# Fitting a nanobody to an acidic helical surface

A surface that mixes glutamates with leucines poses an awkward chemical problem. Its carboxylates need polar partners to replace the water they lose, while the hydrocarbon beside them is best covered by nonpolar groups. The site studied here was such a surface, mostly helical, on a polymerase nucleotidyl transferase domain-containing protein from an Actinomycetes bacterium.

Target sequence: MKNKLEELKVERVTIIELAKKHKAFNVAVFGSVARGNENSKSDIDFLVDFELGASLIDQAALRIDLCELLETEIDLISRKALRASDRNILQDAIYI

Starting nanobody: QVQLQESGGGLVQAGGSLRLSCAASGTLTRKNVMGWYRQAPGKEREFVATIYSIGFANYADSVKGRFTISRDNAKNTVYLQMNSLKPEDTAVYYCAVRRLGSPEPDYWGQGTQVTVSS

Predicted starting complex, target first:
Amino acid sequence: MKNKLEELKVERVTIIELAKKHKAFNVAVFGSVARGNENSKSDIDFLVDFELGASLIDQAALRIDLCELLETEIDLISRKALRASDRNILQDAIYI
Amino acid sequence: QVQLQESGGGLVQAGGSLRLSCAASGTLTRKNVMGWYRQAPGKEREFVATIYSIGFANYADSVKGRFTISRDNAKNTVYLQMNSLKPEDTAVYYCAVRRLGSPEPDYWGQGTQVTVSS
């Protein structure tokens, strides 16, 4: 019926508020969901920025909360943690 | 098939409180979002609050701090605690259920009247 990206956009407000709770912003998806070639078993790959003062605890808590909210496997990467070899992630990313 | 039954509406003075309940009969999907909407006379139905199965809730700005949504997953029941009620809260309140990822509710209740007198 709808692809996972459209389903995520239905939950956009909640995802953004949950990110704010954990000092995160600029929430985007990448990987198979962003490219539109996901299947029902695909992880959802999130790319975010964290505010100055956020910690690895915030990142871990956000990943767990997104996994619980969306009831699927979540990969969560900070934009700051991307290496030069990860440029395709930046180009594929779609802000939600 | 899912049927939603609201209860707890009534007449209350401004500043008062009411607690609405909505029980779902039938089988709900695991990934569901339950919520409350309201419709005042002559106005469109508007969002009030939703709650995810994991307990995370969203509220309309007009009710934040005054209303609290909660749910009992074992009973498939959602509640709306309404405090500090105002005449503007007068409406028919509808319970609704949607699937996660779906923009529109799959099921609606019949509604319960809440009337707040000044």
């Amino acid at each position: 019926m709808k692809n996972k990206l459209e389903e995520l956009k239905v939950e956009r407000v909640t995802i953004i508020e949950l990110a704010k709770k954990h000092k995160a912003f600029n929430v985007a998806v990448f990987g198979s969901v962003a490219r539109g070639n996901e299947n029902s078993k695909s992880d959802i790959d999130f790319l975010v920025d964290f505010e100055l003062g956020a910690s690895l605890i915030d990142q871990a808590a956000l990943r767990i909360d997104l996994c619980e909210l969306l009831e699927t496997e979540i990969d969560l990467i900070s934009r700051k943690a991307l290496r030069a070899s990860d440029r395709n992630i930046l180009q594929d990313a779609i802000y939600i | 098939q899912v049927q939603l039954q609201e209860s707890g509406g009534g007449l209350v003075q401004a500043g008062g409180s009411l607690r609405l309940s909505c029980a779902a009969s039938g089988t709900l999907t695991r990934k569901n979002v339950m919520g409350w909407y309201r419709q005042a006379p002559g106005k469109e139905r508007e969002f009030v609050a939703t709650i995810y199965s994991i307990g995370f809730a969203n509220y309309a700005d007009s009710v934040k701090g005054r209303f609290t949504i909660s749910r009992d997953n074992a009973k498939n029941t959602v509640y709306l605690q309404m405090n500090s009620l105002k005449p503007e809260d007068t409406a028919v309140y509808y319970c609704a259920v949607r699937r996660l990822g779906s923009p529109e509710p799959d099921y609606w209740g019949q509604g319960t009247q809440v009337t707040v007198s000044s």

All structures and outcomes below were computed, with designs judged at their predicted interfaces, and none was measured. Numbering runs sequentially along each chain rather than following an antibody scheme. Every mutation was in the nanobody, and each variant was built on and compared with the best design so far.

## CDR2 and CDR3 across the helical face

Y52M+R98K came out far behind in the prediction. In CDR2, Y52 had hydrogen-bonded to the target's E11 and T14 and lain against them and L69, while R98 in CDR3 had formed a salt bridge with E11. The variant could not be placed reliably. Methionine lacks tyrosine's hydroxyl and lysine has fewer hydrogen-bond donors than arginine, so either change could have mattered.

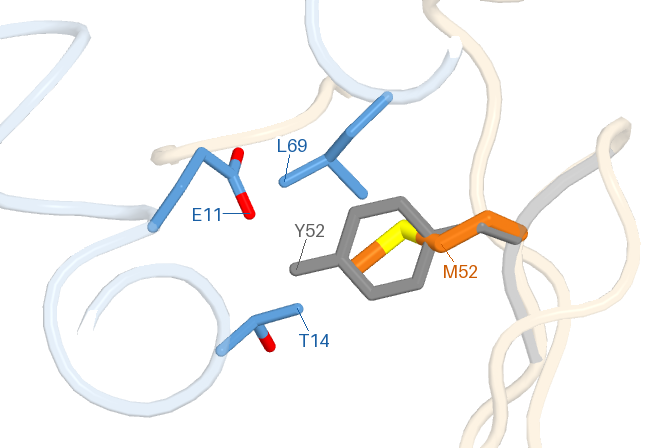
Y52M, overlaid on the earlier pose near target E11, T14 and L69, with the old side chain gray, the new one orange and target residues blue. Each close-up shows one of several predicted models, with close polar atoms joined by dashes; a bond that most other predictions lack is treated as absent in the text.

I54L+S102D was strongly disfavored by the calculation. I54 in CDR2 had rested against the target's E68 and L69, and S102 in CDR3 had only grazed V10 and E11. No dependable pose emerged. Aspartate may have been repelled by the acidic surface, but leucine's different branching could also have contributed.

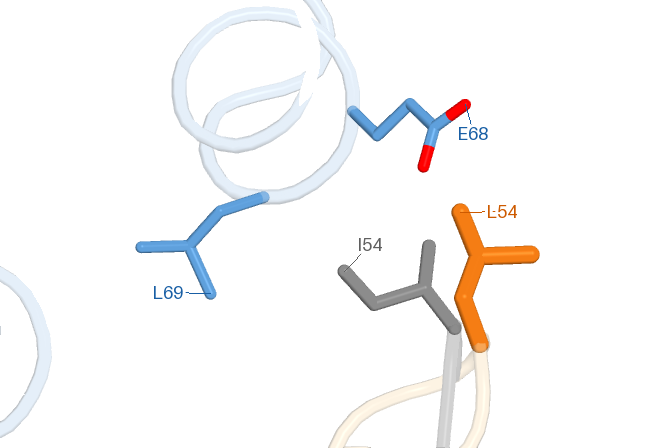
I54L, overlaid on the earlier pose, with target E68 and L69.

I54P+G101S also fell far behind in the prediction, with its placement uncertain. The backbone of G101 in CDR3 had hydrogen-bonded to the target's E11. Serine allows fewer backbone shapes than glycine, and proline is more restrictive still, so either loop may have been distorted.

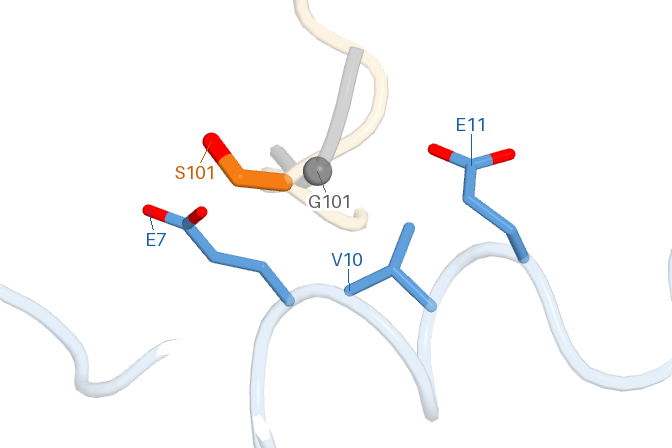
G101S, overlaid on the earlier pose, with target E7, V10 and E11.

The calculation strongly disfavored R98V+L100A and found no convincing pose for it. Valine removed the charge that had paired with the target's E11, and alanine removed most of the CDR3 side chain that had covered E11 and L70. The two losses could not be weighed separately.

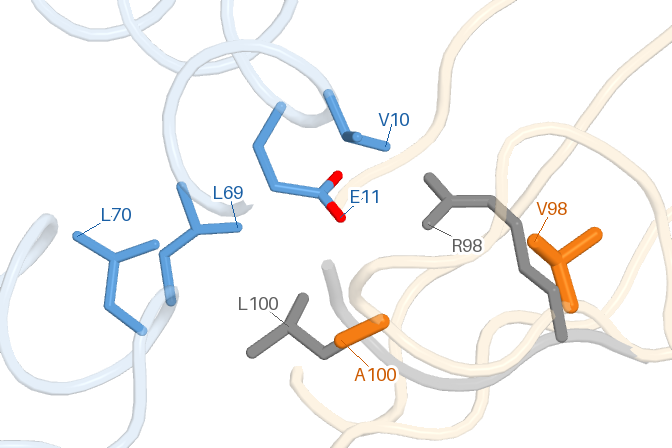
R98V+L100A, overlaid on the earlier pose, with target V10, E11, L69 and L70.

## CDR1, CDR3 and the surrounding glutamates

V33I+S102R came out ahead in the prediction and became the best design so far. Position 33 in CDR1 had no consistent contact with the target as either residue, and R102 only brushed V10 and E11, as serine had. These contacts did not explain the gain. Added positive charge near an acidic surface, or better packing within the nanobody, might have helped.

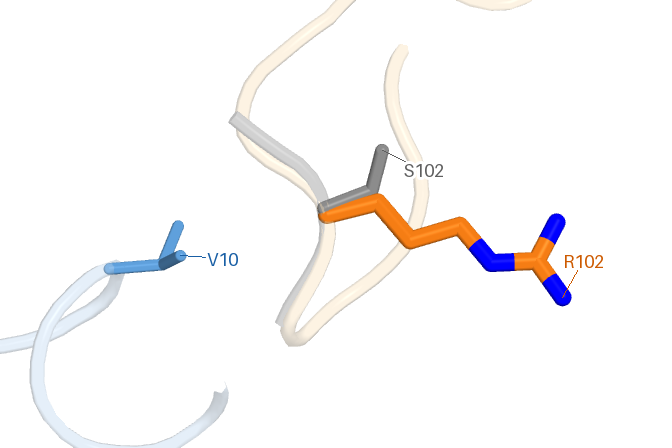
S102R beside target V10.

Built on that design, R30M+G101D was heavily disfavored by the calculation. R30 in CDR1 had lain against the target's loop residue E71 and formed a salt bridge with it, whereas methionine hardly reached it. D101 kept the backbone hydrogen bond to E11 and touched E7, but brought its negative charge close to both glutamates. Lost attraction and new repulsion probably combined.

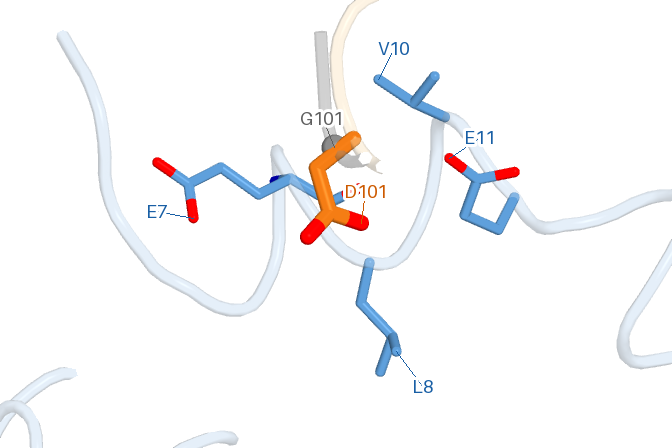
G101D among target E7, L8, V10 and E11.

L100V came out behind in the prediction. Valine still touched the target's E11 and L70, so no partner was lost. Being shorter and branched nearer the backbone, it probably filled the space less well than leucine.

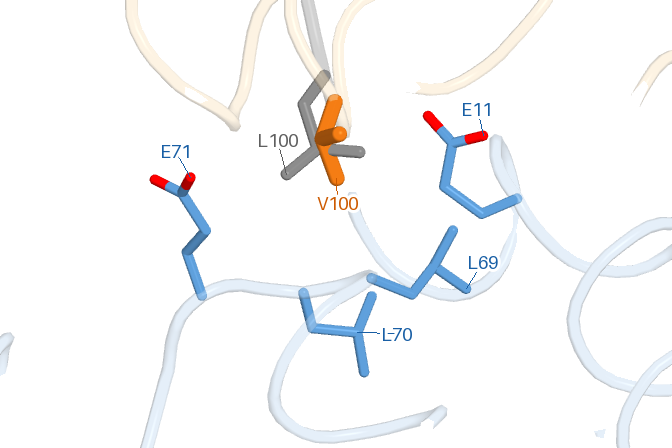
L100V with target E11, L69, L70 and E71.

R30K+R98N landed far behind in the prediction, without a trustworthy pose. The arginines had formed salt bridges with the target's E71 and E11, respectively. Lysine kept a positive charge, while short, neutral asparagine could not, making position 98 the likelier problem, although the pairing left this unproven.

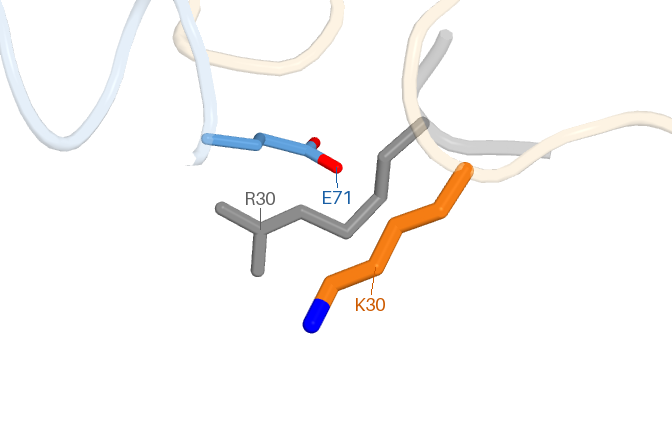
R30K beside target E71.

The calculation disfavored L100N. Asparagine stayed against the target's E11 and gained a hydrogen bond to the backbone of L69, but contact with L70 disappeared, as did the salt bridge from the nanobody's R30 to E71. The new hydrogen bond apparently did not make up for those losses.

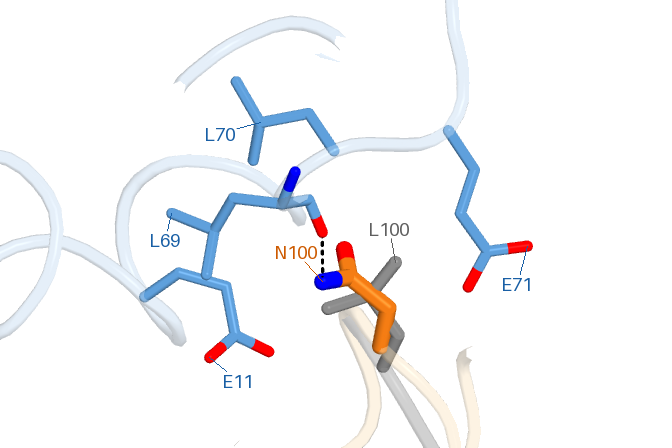
L100N with target E11, L69, L70 and E71.

R98K+L100Y came out far behind in the prediction. K98 preserved the salt bridge to the target's E11, and Y100 added E7 to leucine's contacts with E11 and L70. However, the nanobody's P103 lost its contact with V10. The bulky ring may have shifted CDR3, or lysine may have been a poorer partner for E11.

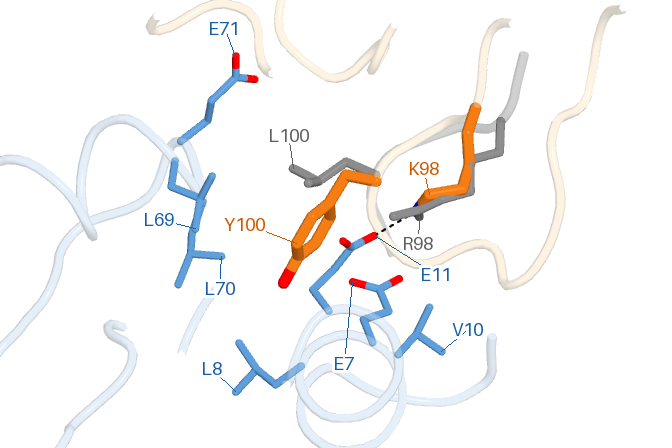
R98K+L100Y with target E7, L8, V10, E11, L69, L70 and E71.

N32H+R102S came out about level in the prediction and was not kept. Neither residue at CDR1 position 32 engaged the target consistently, and position 102 remained at the fringe of V10 and E11. This suggested that R102 was dispensable and that V33I might have supplied the earlier gain, unless N32H had masked a loss.

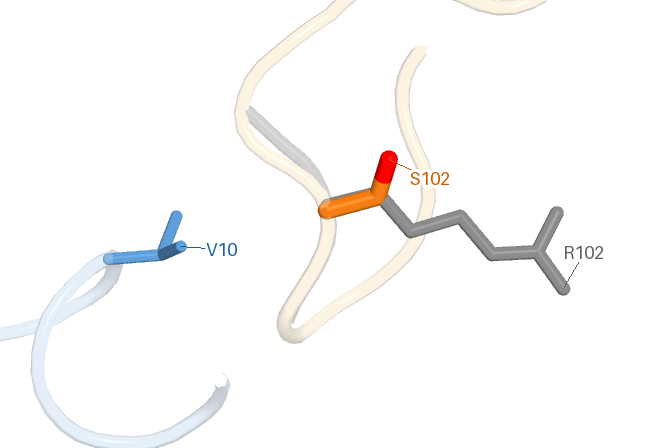
R102S beside target V10.

## The loops around E11 and L69

I54M was favored by the calculation and became the best design so far, joining V33I+S102R. In the preceding design, I54 had rested only on the target's L69, whereas methionine reached both E68 and L69. Its longer, flexible side chain plausibly lay along the glutamate's hydrocarbon stem while still covering the leucine.

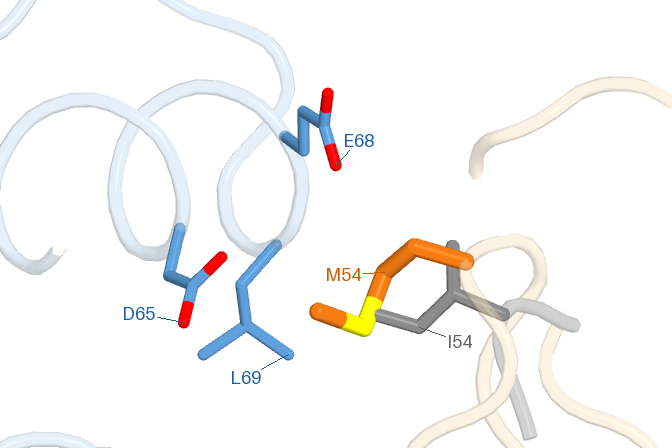
I54M with target D65, E68 and L69.

Y52E put the design far behind in the prediction, and no reliable pose was found. The mutation removed the ring that had lain over the target's E11, T14 and L69 and introduced an acid where tyrosine had hydrogen-bonded to E11. Both lost packing and repulsion were plausible causes.

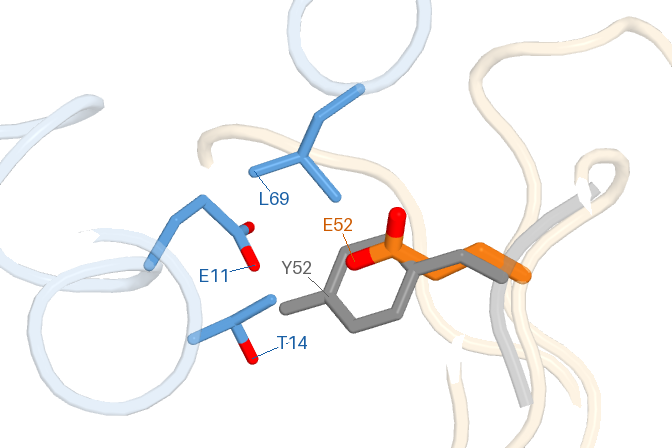
Y52E, overlaid on the earlier pose, with target E11, T14 and L69.

L100R+G101M was strongly disfavored by the calculation. R100 left the target's E11, lay against L69, L70 and E71, and formed a salt bridge with E71. M101 kept the backbone hydrogen bond to E11 and touched E7, L8 and L70. Elsewhere in the nanobody, R102 gained a salt bridge to E7, while R30 stopped resting against E71. The added contacts did not explain the outcome, though two enlarged neighbors may have strained the loop.

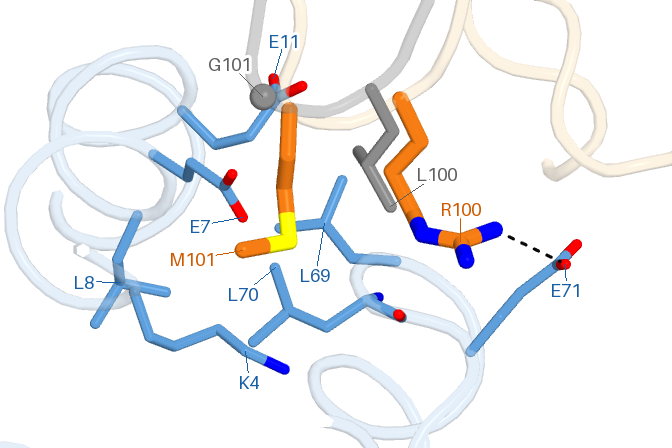
L100R+G101M with target K4, E7, L8, E11, L69, L70 and E71.

G101E came out far behind in the prediction and could not be positioned with confidence. Glycine had offered its backbone to the target's E11, and glutamate added bulk and negative charge at that spot. Since variants with neutral replacements had also fared badly, though never with those alone, size or backbone freedom may have mattered alongside charge.

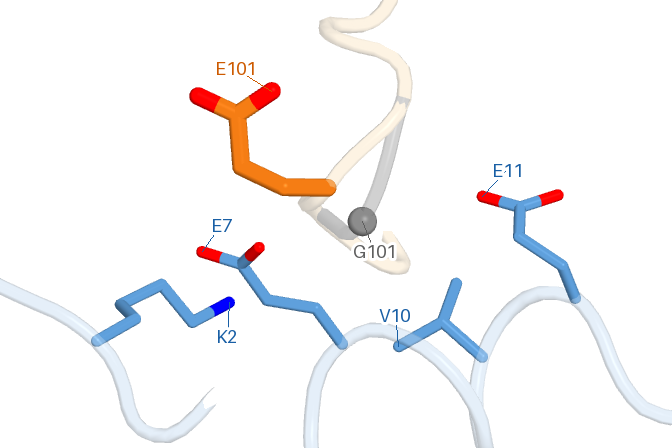
G101E, overlaid on the earlier pose, with target K2, E7, V10 and E11.

The calculation heavily disfavored Y52I. Isoleucine only skimmed the target's T14 and L69, and tyrosine's hydrogen bonds to E11 and T14 were gone. Hydrophobic character alone appeared insufficient here.

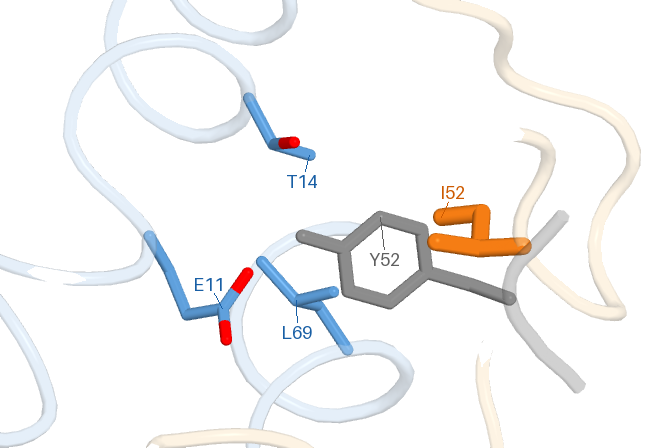
Y52I with target E11, T14 and L69.

Y52D+G101Q fell far behind in the prediction, leaving the pose unresolved. Aspartate replaced the hydrogen-bonding ring with a short acid, and glutamine added bulk where glycine's backbone had met the target's E11. Both positions had already proved sensitive, so neither could take the blame alone.

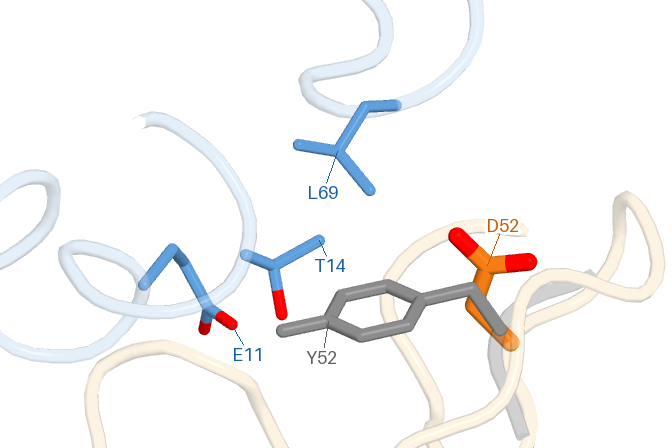
Y52D, overlaid on the earlier pose, with target E11, T14 and L69.

Y52N was strongly disfavored by the calculation and gave no dependable placement. Asparagine can hydrogen-bond and carries no charge, but it is much smaller than tyrosine. Taken with the other replacements, this suggested that spanning the target's E11, T14 and L69 required both the ring's reach and its polar tip.

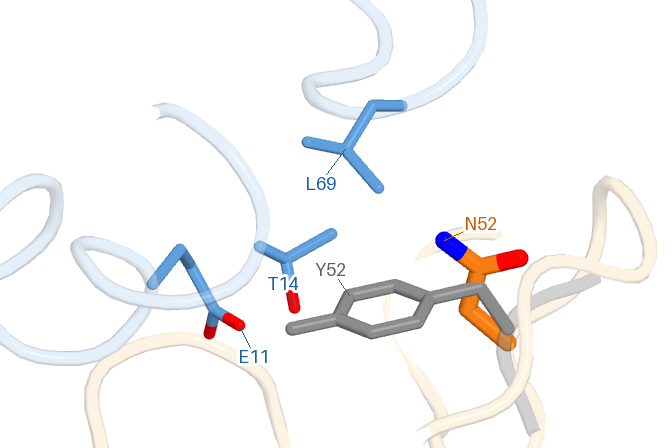
Y52N, overlaid on the earlier pose, with target E11, T14 and L69.

With R98M, the design came out far behind in the prediction. Methionine kept a long side chain, but it lost the salt bridge to the target's E11 and made no lasting contact of its own. As a lone mutation, it pointed to arginine's charged tip as an important part of the interface.

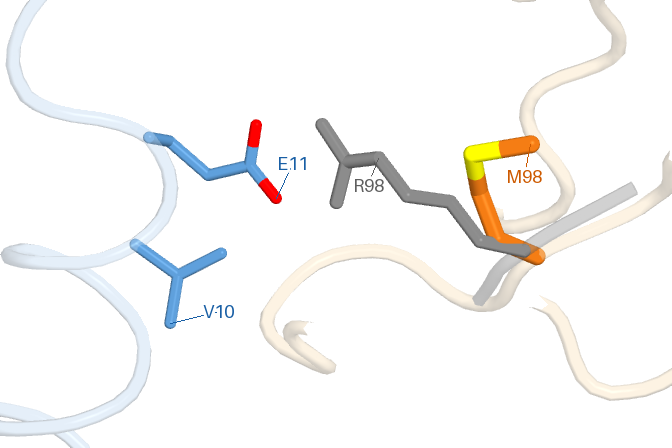
R98M with target V10 and E11.

## The interface as a whole

The best design overall carried V33I+I54M+S102R. It came out far ahead of the starting nanobody in the prediction, and its interface was modelled with confidence.

Final nanobody: QVQLQESGGGLVQAGGSLRLSCAASGTLTRKNIMGWYRQAPGKEREFVATIYSMGFANYADSVKGRFTISRDNAKNTVYLQMNSLKPEDTAVYYCAVRRLGRPEPDYWGQGTQVTVSS

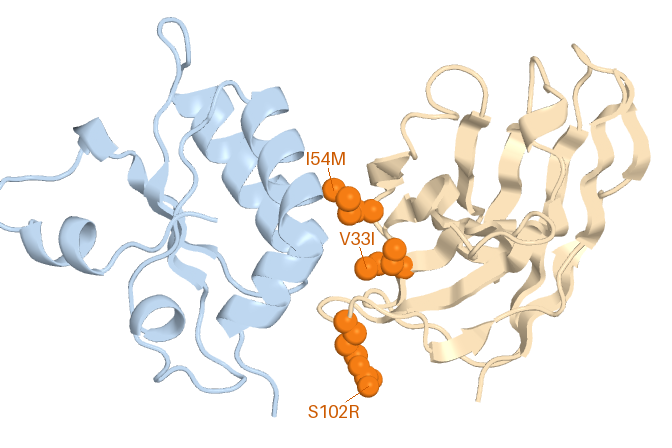
The final complex, with the target pale blue, the nanobody pale orange and the side chains that differ from the start shown as orange spheres.

The predictions favored a binder organized around the target's E11, with tyrosine at 52 for hydrogen bonding and ring packing, arginine at 98 for the salt bridge, and glycine at 101 for a close backbone approach. Beside this polar center, they favored well-fitted nonpolar side chains: leucine at 100 against the target's L70, and methionine at 54 across E68 and L69.

Other nanobody residues completed the modelled interface, although none was tested alone. R30 and K31 met the target's E71, F56 covered T14, E17 and L18, N58 hydrogen-bonded to T14, and P103 rested on V10.

The predictions argued against placing acids near the target's E7 and E11, replacing the nanobody's Y52, R98 or G101, and putting a smaller, polar or bulkier residue at 100. Extra contacts did not make a design better when they came with disruption to those already in place.